A protein surface that mixes nonpolar side chains with charged ones poses a two-sided problem. A binder gains by hiding the nonpolar parts from water, but pays for every polar group it buries without supplying a partner. Here a nanobody (VHH) faces that problem on a KH domain-containing protein from Bdellovibrio. Every structure below is computed, as is every verdict on whether a change helps, harms or preserves binding; nothing is measured.

Target sequence: MSTKFPVVIKRVLKADSDSLPTEPLTPVRDPQTQDLARKQILEIINFALKKLVSQPEKTEAEIQIGERTTLFVINTIQTDFGRILGSGGKTIGSLRTLVTAMAANQGIRAVVQIANEESYFLNKNHGK

Starting nanobody: EVQLVESGGGLVQAGGSLRLSCVASGITLSEYGSAWYRQPPGNERDWVATIFYDDGFYADSVKGRFTVSRDNAKNTLYLQMNSLEPEDTATYYCWDYDNQIWGQGTLVTVSS

The two are predicted to dock like this:
Amino acid sequence: MSTKFPVVIKRVLKADSDSLPTEPLTPVRDPQTQDLARKQILEIINFALKKLVSQPEKTEAEIQIGERTTLFVINTIQTDFGRILGSGGKTIGSLRTLVTAMAANQGIRAVVQIANEESYFLNKNHGK
Amino acid sequence: EVQLVESGGGLVQAGGSLRLSCVASGITLSEYGSAWYRQPPGNERDWVATIFYDDGFYADSVKGRFTVSRDNAKNTLYLQMNSLEPEDTATYYCWDYDNQIWGQGTLVTVSS
Repeated sequence: MSTKFPVVIKRVLKADSDSLPTEPLTPVRDPQTQDLARKQILEIINFALKKLVSQPEKTEAEIQIGERTTLFVINTIQTDFGRILGSGGKTIGSLRTLVTAMAANQGIRAVVQIANEESYFLNKNHGK
Repeated sequence: EVQLVESGGGLVQAGGSLRLSCVASGITLSEYGSAWYRQPPGNERDWVATIFYDDGFYADSVKGRFTVSRDNAKNTLYLQMNSLEPEDTATYYCWDYDNQIWGQGTLVTVSS
């Protein structure tokens, strides 16, 4: 593709692992550790969003915590909805899949939503 | 074929209760999320409540009075509305995030 794999300086030191380059299997259970994980996921979401949209300064996600679900709400301008959604919803679907996986590793059930996404489809309700 | 159909609206006195239903046909309601919106006469459509999995999220104006729920076996989204106020008068619509479609709406009129 047009861009080489992003240069991640391999100076990020990891513990010597003989054959397992994996994360710890220890579940994250305490509330402060989960809050840190939520903020880290939020930063990843915001970084990705700002590479997708035409006006990064008007796009930002926020966190809402439900009883058992963490909701990441994307706030953006309506002219950027299509860029975040992607063709056939593929871009937002991929983002949702990635966020769900990252959150699950930390014991968090997460959902990603575009604020007012439904208004984008208001004039596209079929036929009625 | 593919549609969401709301029902349960009607005329009710202030302080009363109504339960709205939204039945999906031609699609399965997503476990991911579904929502209720309302459009007061002459106004824009406002968010009311969303259910993601089994967690409900509510607009401040309805918190404590309304409860959203879903019955996956019946492919139905519900909105239980208690302590209704005249300001709750609106056409209520259901929305499904995964299928990205709106229902047709059901009118709720709350009289003082």

Positions count sequentially along each chain, without an antibody numbering scheme. All swaps are in the binder, and each mutant is built on and compared with the current lead. At first that is the starting nanobody, which cannot be placed on the target with confidence.

## Mutant 1: positions 52 and 53

Two CDR2 swaps, F to M at position 52 and Y to F at position 53, are predicted to weaken binding. The first trades a rigid ring for a flexible chain, and the second removes a hydroxyl. Neither the lead nor the mutant docks reliably, so contacts cannot explain the loss.

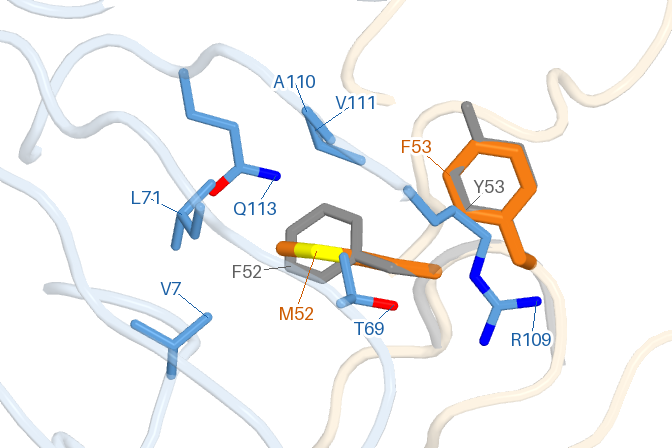
F to M at 52 and Y to F at 53 with target L71, R109 and V111, the old binder overlaid on the new pose; in close-ups, old side chains are gray, new ones orange and target residues blue. Throughout, dashed lines are the polar contacts of just the one model drawn; the text goes by what most predictions agree on, which may be fewer bonds.

## Mutant 2: positions 32, 54 and 57

With Y to I at position 32 in CDR1, plus D to G at position 54 and F to M at position 57 in CDR2, predicted affinity falls. Two rings and a negative charge disappear together. The placement stays uncertain, and no single swap can be blamed.

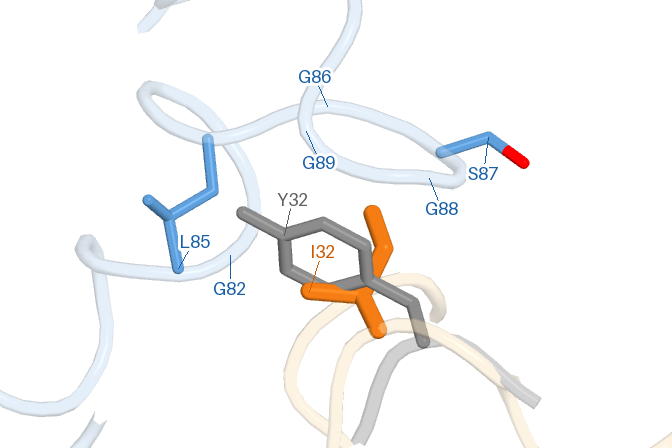
Y to I at 32 with target L85, G86 and S87, the old binder overlaid on the new pose.

## Mutant 3: positions 55, 97 and 100

Combining D to L at position 55 in CDR2 with Y to W at position 97 and Q to E at position 100 in CDR3 gives a mutant that ranks lower. It moves a negative charge from one loop to another and adds nonpolar bulk, without producing a trustworthy interface.

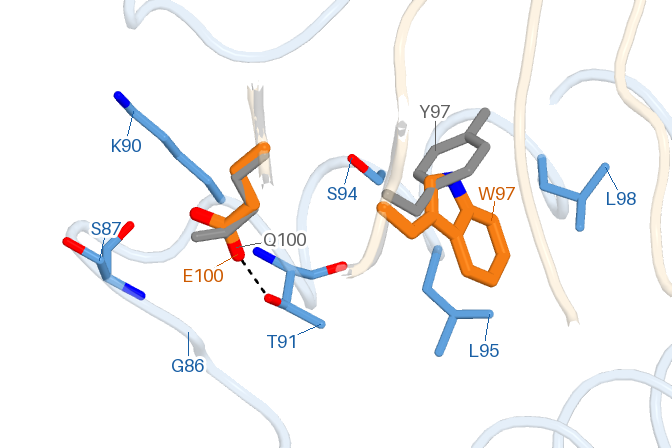
Q to E at 100 and Y to W at 97 with target K90, T91 and S94, the old binder overlaid on the new pose.

## Mutant 4: positions 52, 97 and 100

The mutant carrying F to M at position 52, Y to L at position 97 and Q to N at position 100 is expected to be a weaker binder. Two aromatic rings give way to nonaromatic chains and an amide is shortened. There are no dependable contacts to interpret.

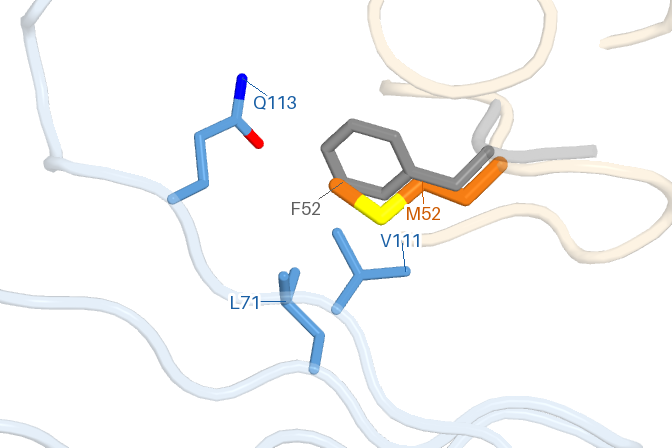
F to M at 52 with target L71, V111 and Q113, the old binder overlaid on the new pose.

## Mutant 5: positions 52, 55 and 100

Together, F to L at position 52, D to I at position 55 and Q to K at position 100 are predicted to be damaging. The binder becomes more positive, but with its orientation unresolved, we cannot say whether charge is the cause.

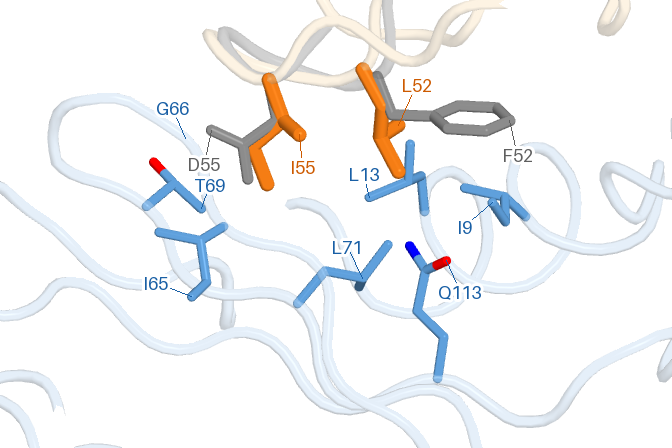
D to I at 55 and F to L at 52 with target I65, T69 and L71, the old binder overlaid on the new pose.

## Mutant 6: position 97

On its own, Y to L at position 97 is predicted to be tolerated, ranking about level with the lead. The ring and hydroxyl seem dispensable in this still poorly defined complex. A tie does not displace the lead, so Y97 stays.

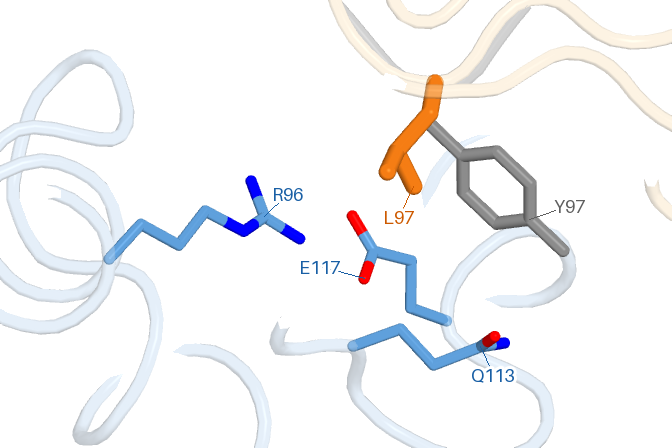
Y to L at 97 with target R96, Q113 and E117.

## Mutant 7: positions 55, 95 and 101

Predicted affinity drops when D to L at position 55 joins two CDR3 swaps, W to R at position 95 and I to N at position 101. Both CDR3 changes replace hydrophobic side chains with ones that favor water. That could cost packing, though no credible docking is available to show it.

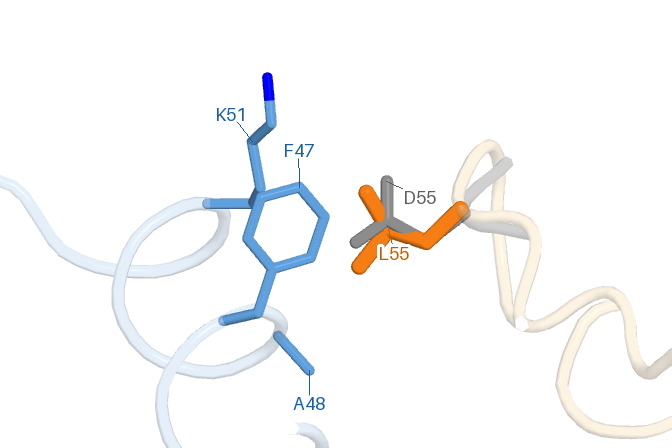
D to L at 55 with target F47, A48 and K51, the old binder overlaid on the new pose.

## Mutant 8: positions 32, 53 and 101

The set of Y to D at position 32, Y to F at position 53 and I to L at position 101 ranks lower. Replacing a ring with a short acid is the most drastic change chemically, but the swaps are not separated and the binding mode remains unknown.

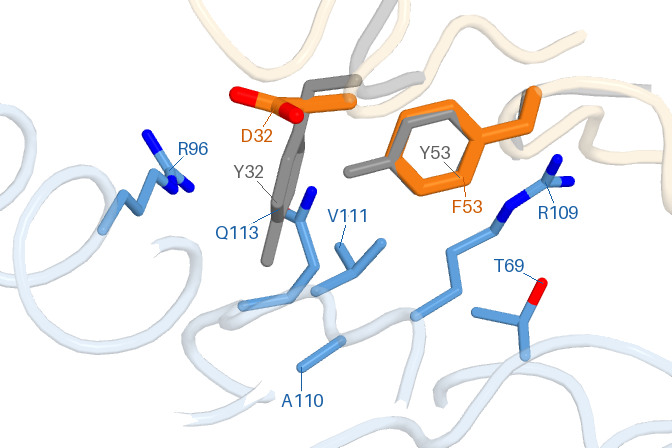
Y to F at 53 and Y to D at 32 with target R96, R109 and V111, the old binder overlaid on the new pose.

## Mutant 9: position 53

A lone swap, Y to E at position 53, is predicted to weaken binding. Here the loss belongs to one position. It suggests that an aromatic ring suits this spot better than a carboxylate, although neither model identifies a reliable partner.

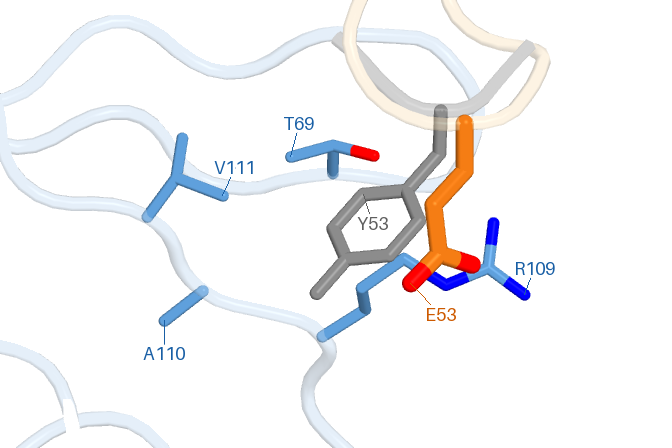
Y to E at 53 with target T69, R109 and V111.

## Mutant 10: positions 52, 54 and 55

Reworking CDR2 with F to L at position 52, D to G at position 54 and D to Q at position 55 yields what is expected to be a weaker binder. Both neighboring acids are lost, and glycine may loosen the loop. The model is too uncertain to test either explanation.

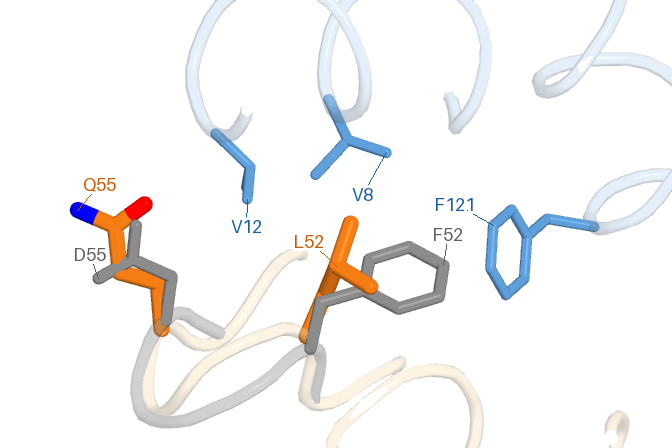
D to Q at 55 and F to L at 52 with target V8, V12 and F121, the old binder overlaid on the new pose.

## Mutant 11: positions 32, 53 and 55

For Y to T at position 32, Y to Q at position 53 and D to N at position 55, predicted affinity falls. All three newcomers can form hydrogen bonds, but offer little nonpolar surface. The nanobody again finds no well-defined seat.

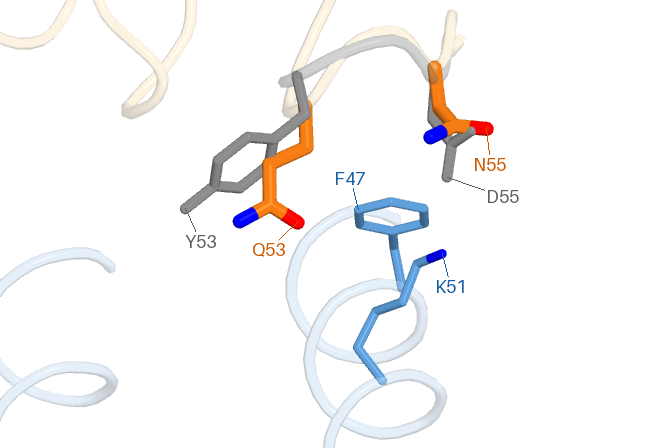
D to N at 55 and Y to Q at 53 with target F47 and K51, the old binder overlaid on the new pose.

## Mutant 12: positions 53, 55 and 57

Making Y to F at position 53, D to S at position 55 and F to L at position 57 is predicted to be damaging. Each side chain shrinks, and CDR2 loses a charge. With the docking still doubtful, the cause stays open and the starting nanobody remains the current lead.

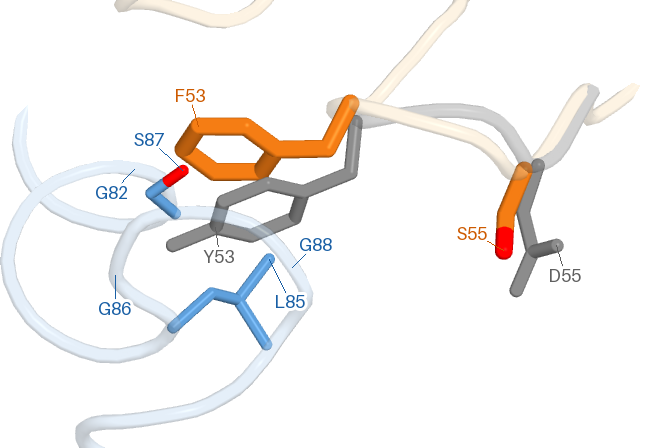
D to S at 55 and Y to F at 53 with target L85, G86 and S87, the old binder overlaid on the new pose.

## Mutant 13: positions 52, 53 and 57

The trio of F to N at position 52, Y to F at position 53 and F to W at position 57 is predicted to strengthen binding. Where the old residues had no assignable contacts, CDR2 now settles against the target's strands.

Binder N52 touches target V111, and binder F53 lies against V111 and R109. Binder W57 spreads across target Q64, I65, G66 and L71. A broad indole suits such a patch, since it can cover both nonpolar side chains and exposed backbone. This comparison alone cannot divide the credit. All three swaps pass into the current lead.

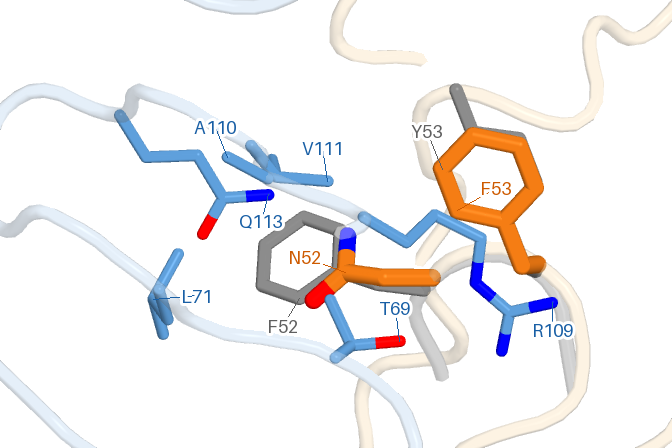
Y to F at 53 and F to N at 52 with target L71, R109 and V111.

## Mutant 14: position 100

Swapping Q to H at position 100 leaves predicted affinity about the same. Binder Q100 rests against target F121. H100 keeps that contact, reaches target L85 and hydrogen bonds to target E117. The pose also shifts, bringing the binder's framework W47 against target P6.

Why these additions bring no gain is not evident; the cost of stripping water from polar groups may offset them. The lead keeps Q100.

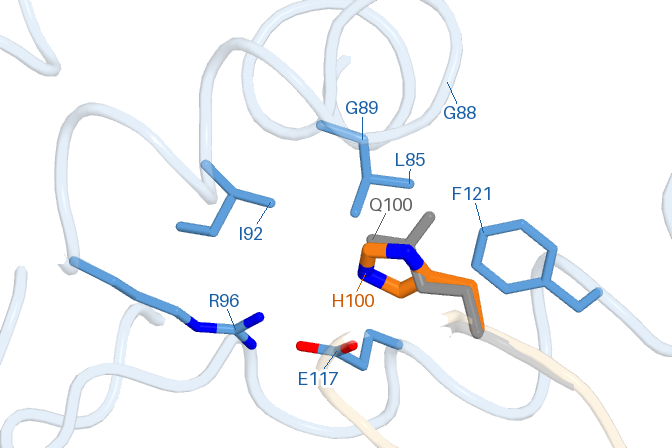
Q to H at 100 with target L85, E117 and F121.

## Mutant 15: position 52

N to M at position 52 is predicted to be advantageous. Binder N52 contacts only target V111, whereas the longer M52 spans V111 and L71. A flexible, nonpolar thioether plausibly fits these greasy neighbors better than an amide does. The pose adjusts too: binder Q100 gains a hydrogen bond to target E117, while binder Y97 loses its contact with that residue. M52 joins the current lead.

Now recall mutant 1, which also carries M52 and F53 yet ranks below the start. It differs from this mutant only in having F rather than W at position 57. That isolates W57 as a real contributor in the predictions, and suggests that methionine pays off once tryptophan helps seat the loop.

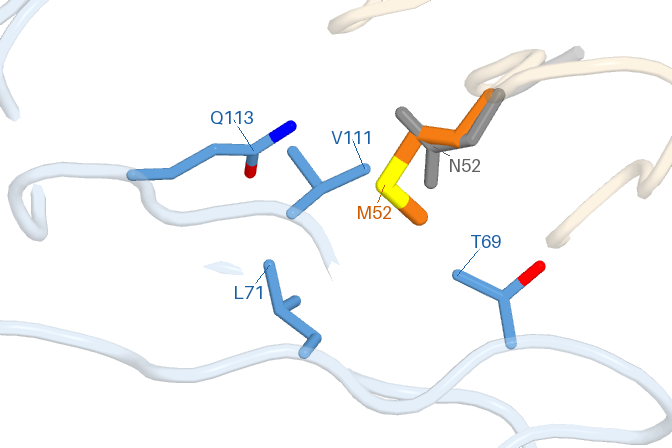
N to M at 52 with target L71 and V111, the old binder overlaid on the new pose.

## Mutant 16: positions 33 and 97

With G to Y at position 33 in CDR1 and Y to L at position 97 in CDR3, predicted affinity rises. Binder G33 only grazes target Q113. Y33 hydrogen bonds to it and lies against both Q113 and V111, using tyrosine's ability to be polar and nonpolar at once.

Binder Y97 contacts target Q113 and makes a hydrogen bond from its backbone to target R96. L97 gives these up and leans on the helical residues R96 and E117. Nearby, binder Y32 gains contact with target V111 and a hydrogen bond to the backbone of V112, and binder W47 meets target P6.

The neutral result of mutant 6 hints that Y33 supplies the gain, but that test used a different background, and the smaller L97 may make room for the new ring. Both swaps are kept.

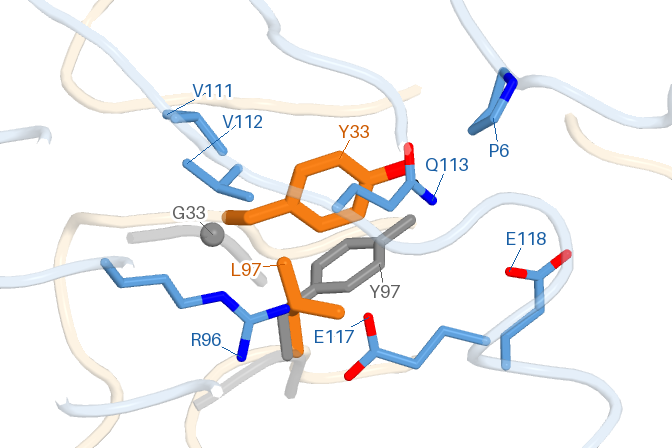
Y to L at 97 and G to Y at 33 with target R96, V111, Q113 and E117.

## What the target asks of a binder

Mutant 16 is the best design overall, carrying Y33, M52, F53, W57 and L97. It ranks far above the start, though its predicted interface is only moderately confident.

Final nanobody: EVQLVESGGGLVQAGGSLRLSCVASGITLSEYYSAWYRQPPGNERDWVATIMFDDGWYADSVKGRFTVSRDNAKNTLYLQMNSLEPEDTATYYCWDLDNQIWGQGTLVTVSS

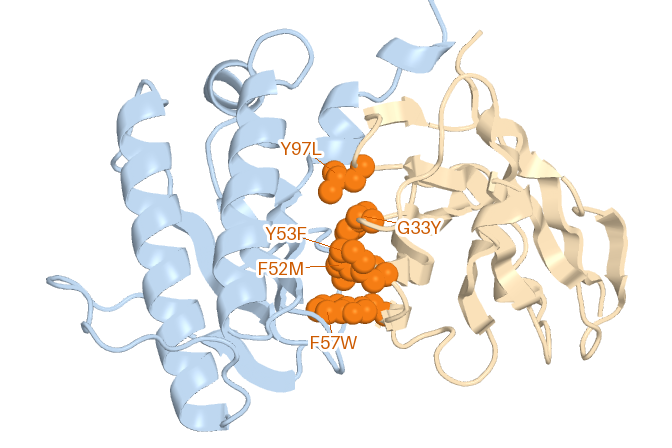
The whole final complex, with the target pale blue, the binder pale orange and side chains that differ from the start as orange spheres.

Above all, the predictions favor nonpolar cover for the target's strands. Binder Y32, Y33, M52 and F53 surround target V111, with the two tyrosines adding hydrogen bonds. Position 52 prefers methionine to asparagine, and position 57 wants the large W, which covers target V7, V8, Q64 to G66 and L71 and hydrogen bonds to T69.

At the edge of this patch, the model pairs acids with arginines. Binder D54 forms salt bridges with target R68 and R109, and binder D55 with R68, although D55 also sits near the like charge of target E67. Every mutant lacking either acid ranks lower, but always with other swaps present.

Around target E117 to N125, the model uses aromatic surface and hydrogen bonding. Binder W95 and framework W102 lie on target E118 and F121, framework Y37 hydrogen bonds to E118, and framework R45 touches L122. Position 97 accepts leucine, and position 100 takes either Q or H as a partner for target E117.

The predictions argue against glutamate at position 53 and against shrinking W57 back to F. They also counsel caution in removing the CDR2 acids or the rings at 32 and 95, and against assuming that more contacts always mean a better design.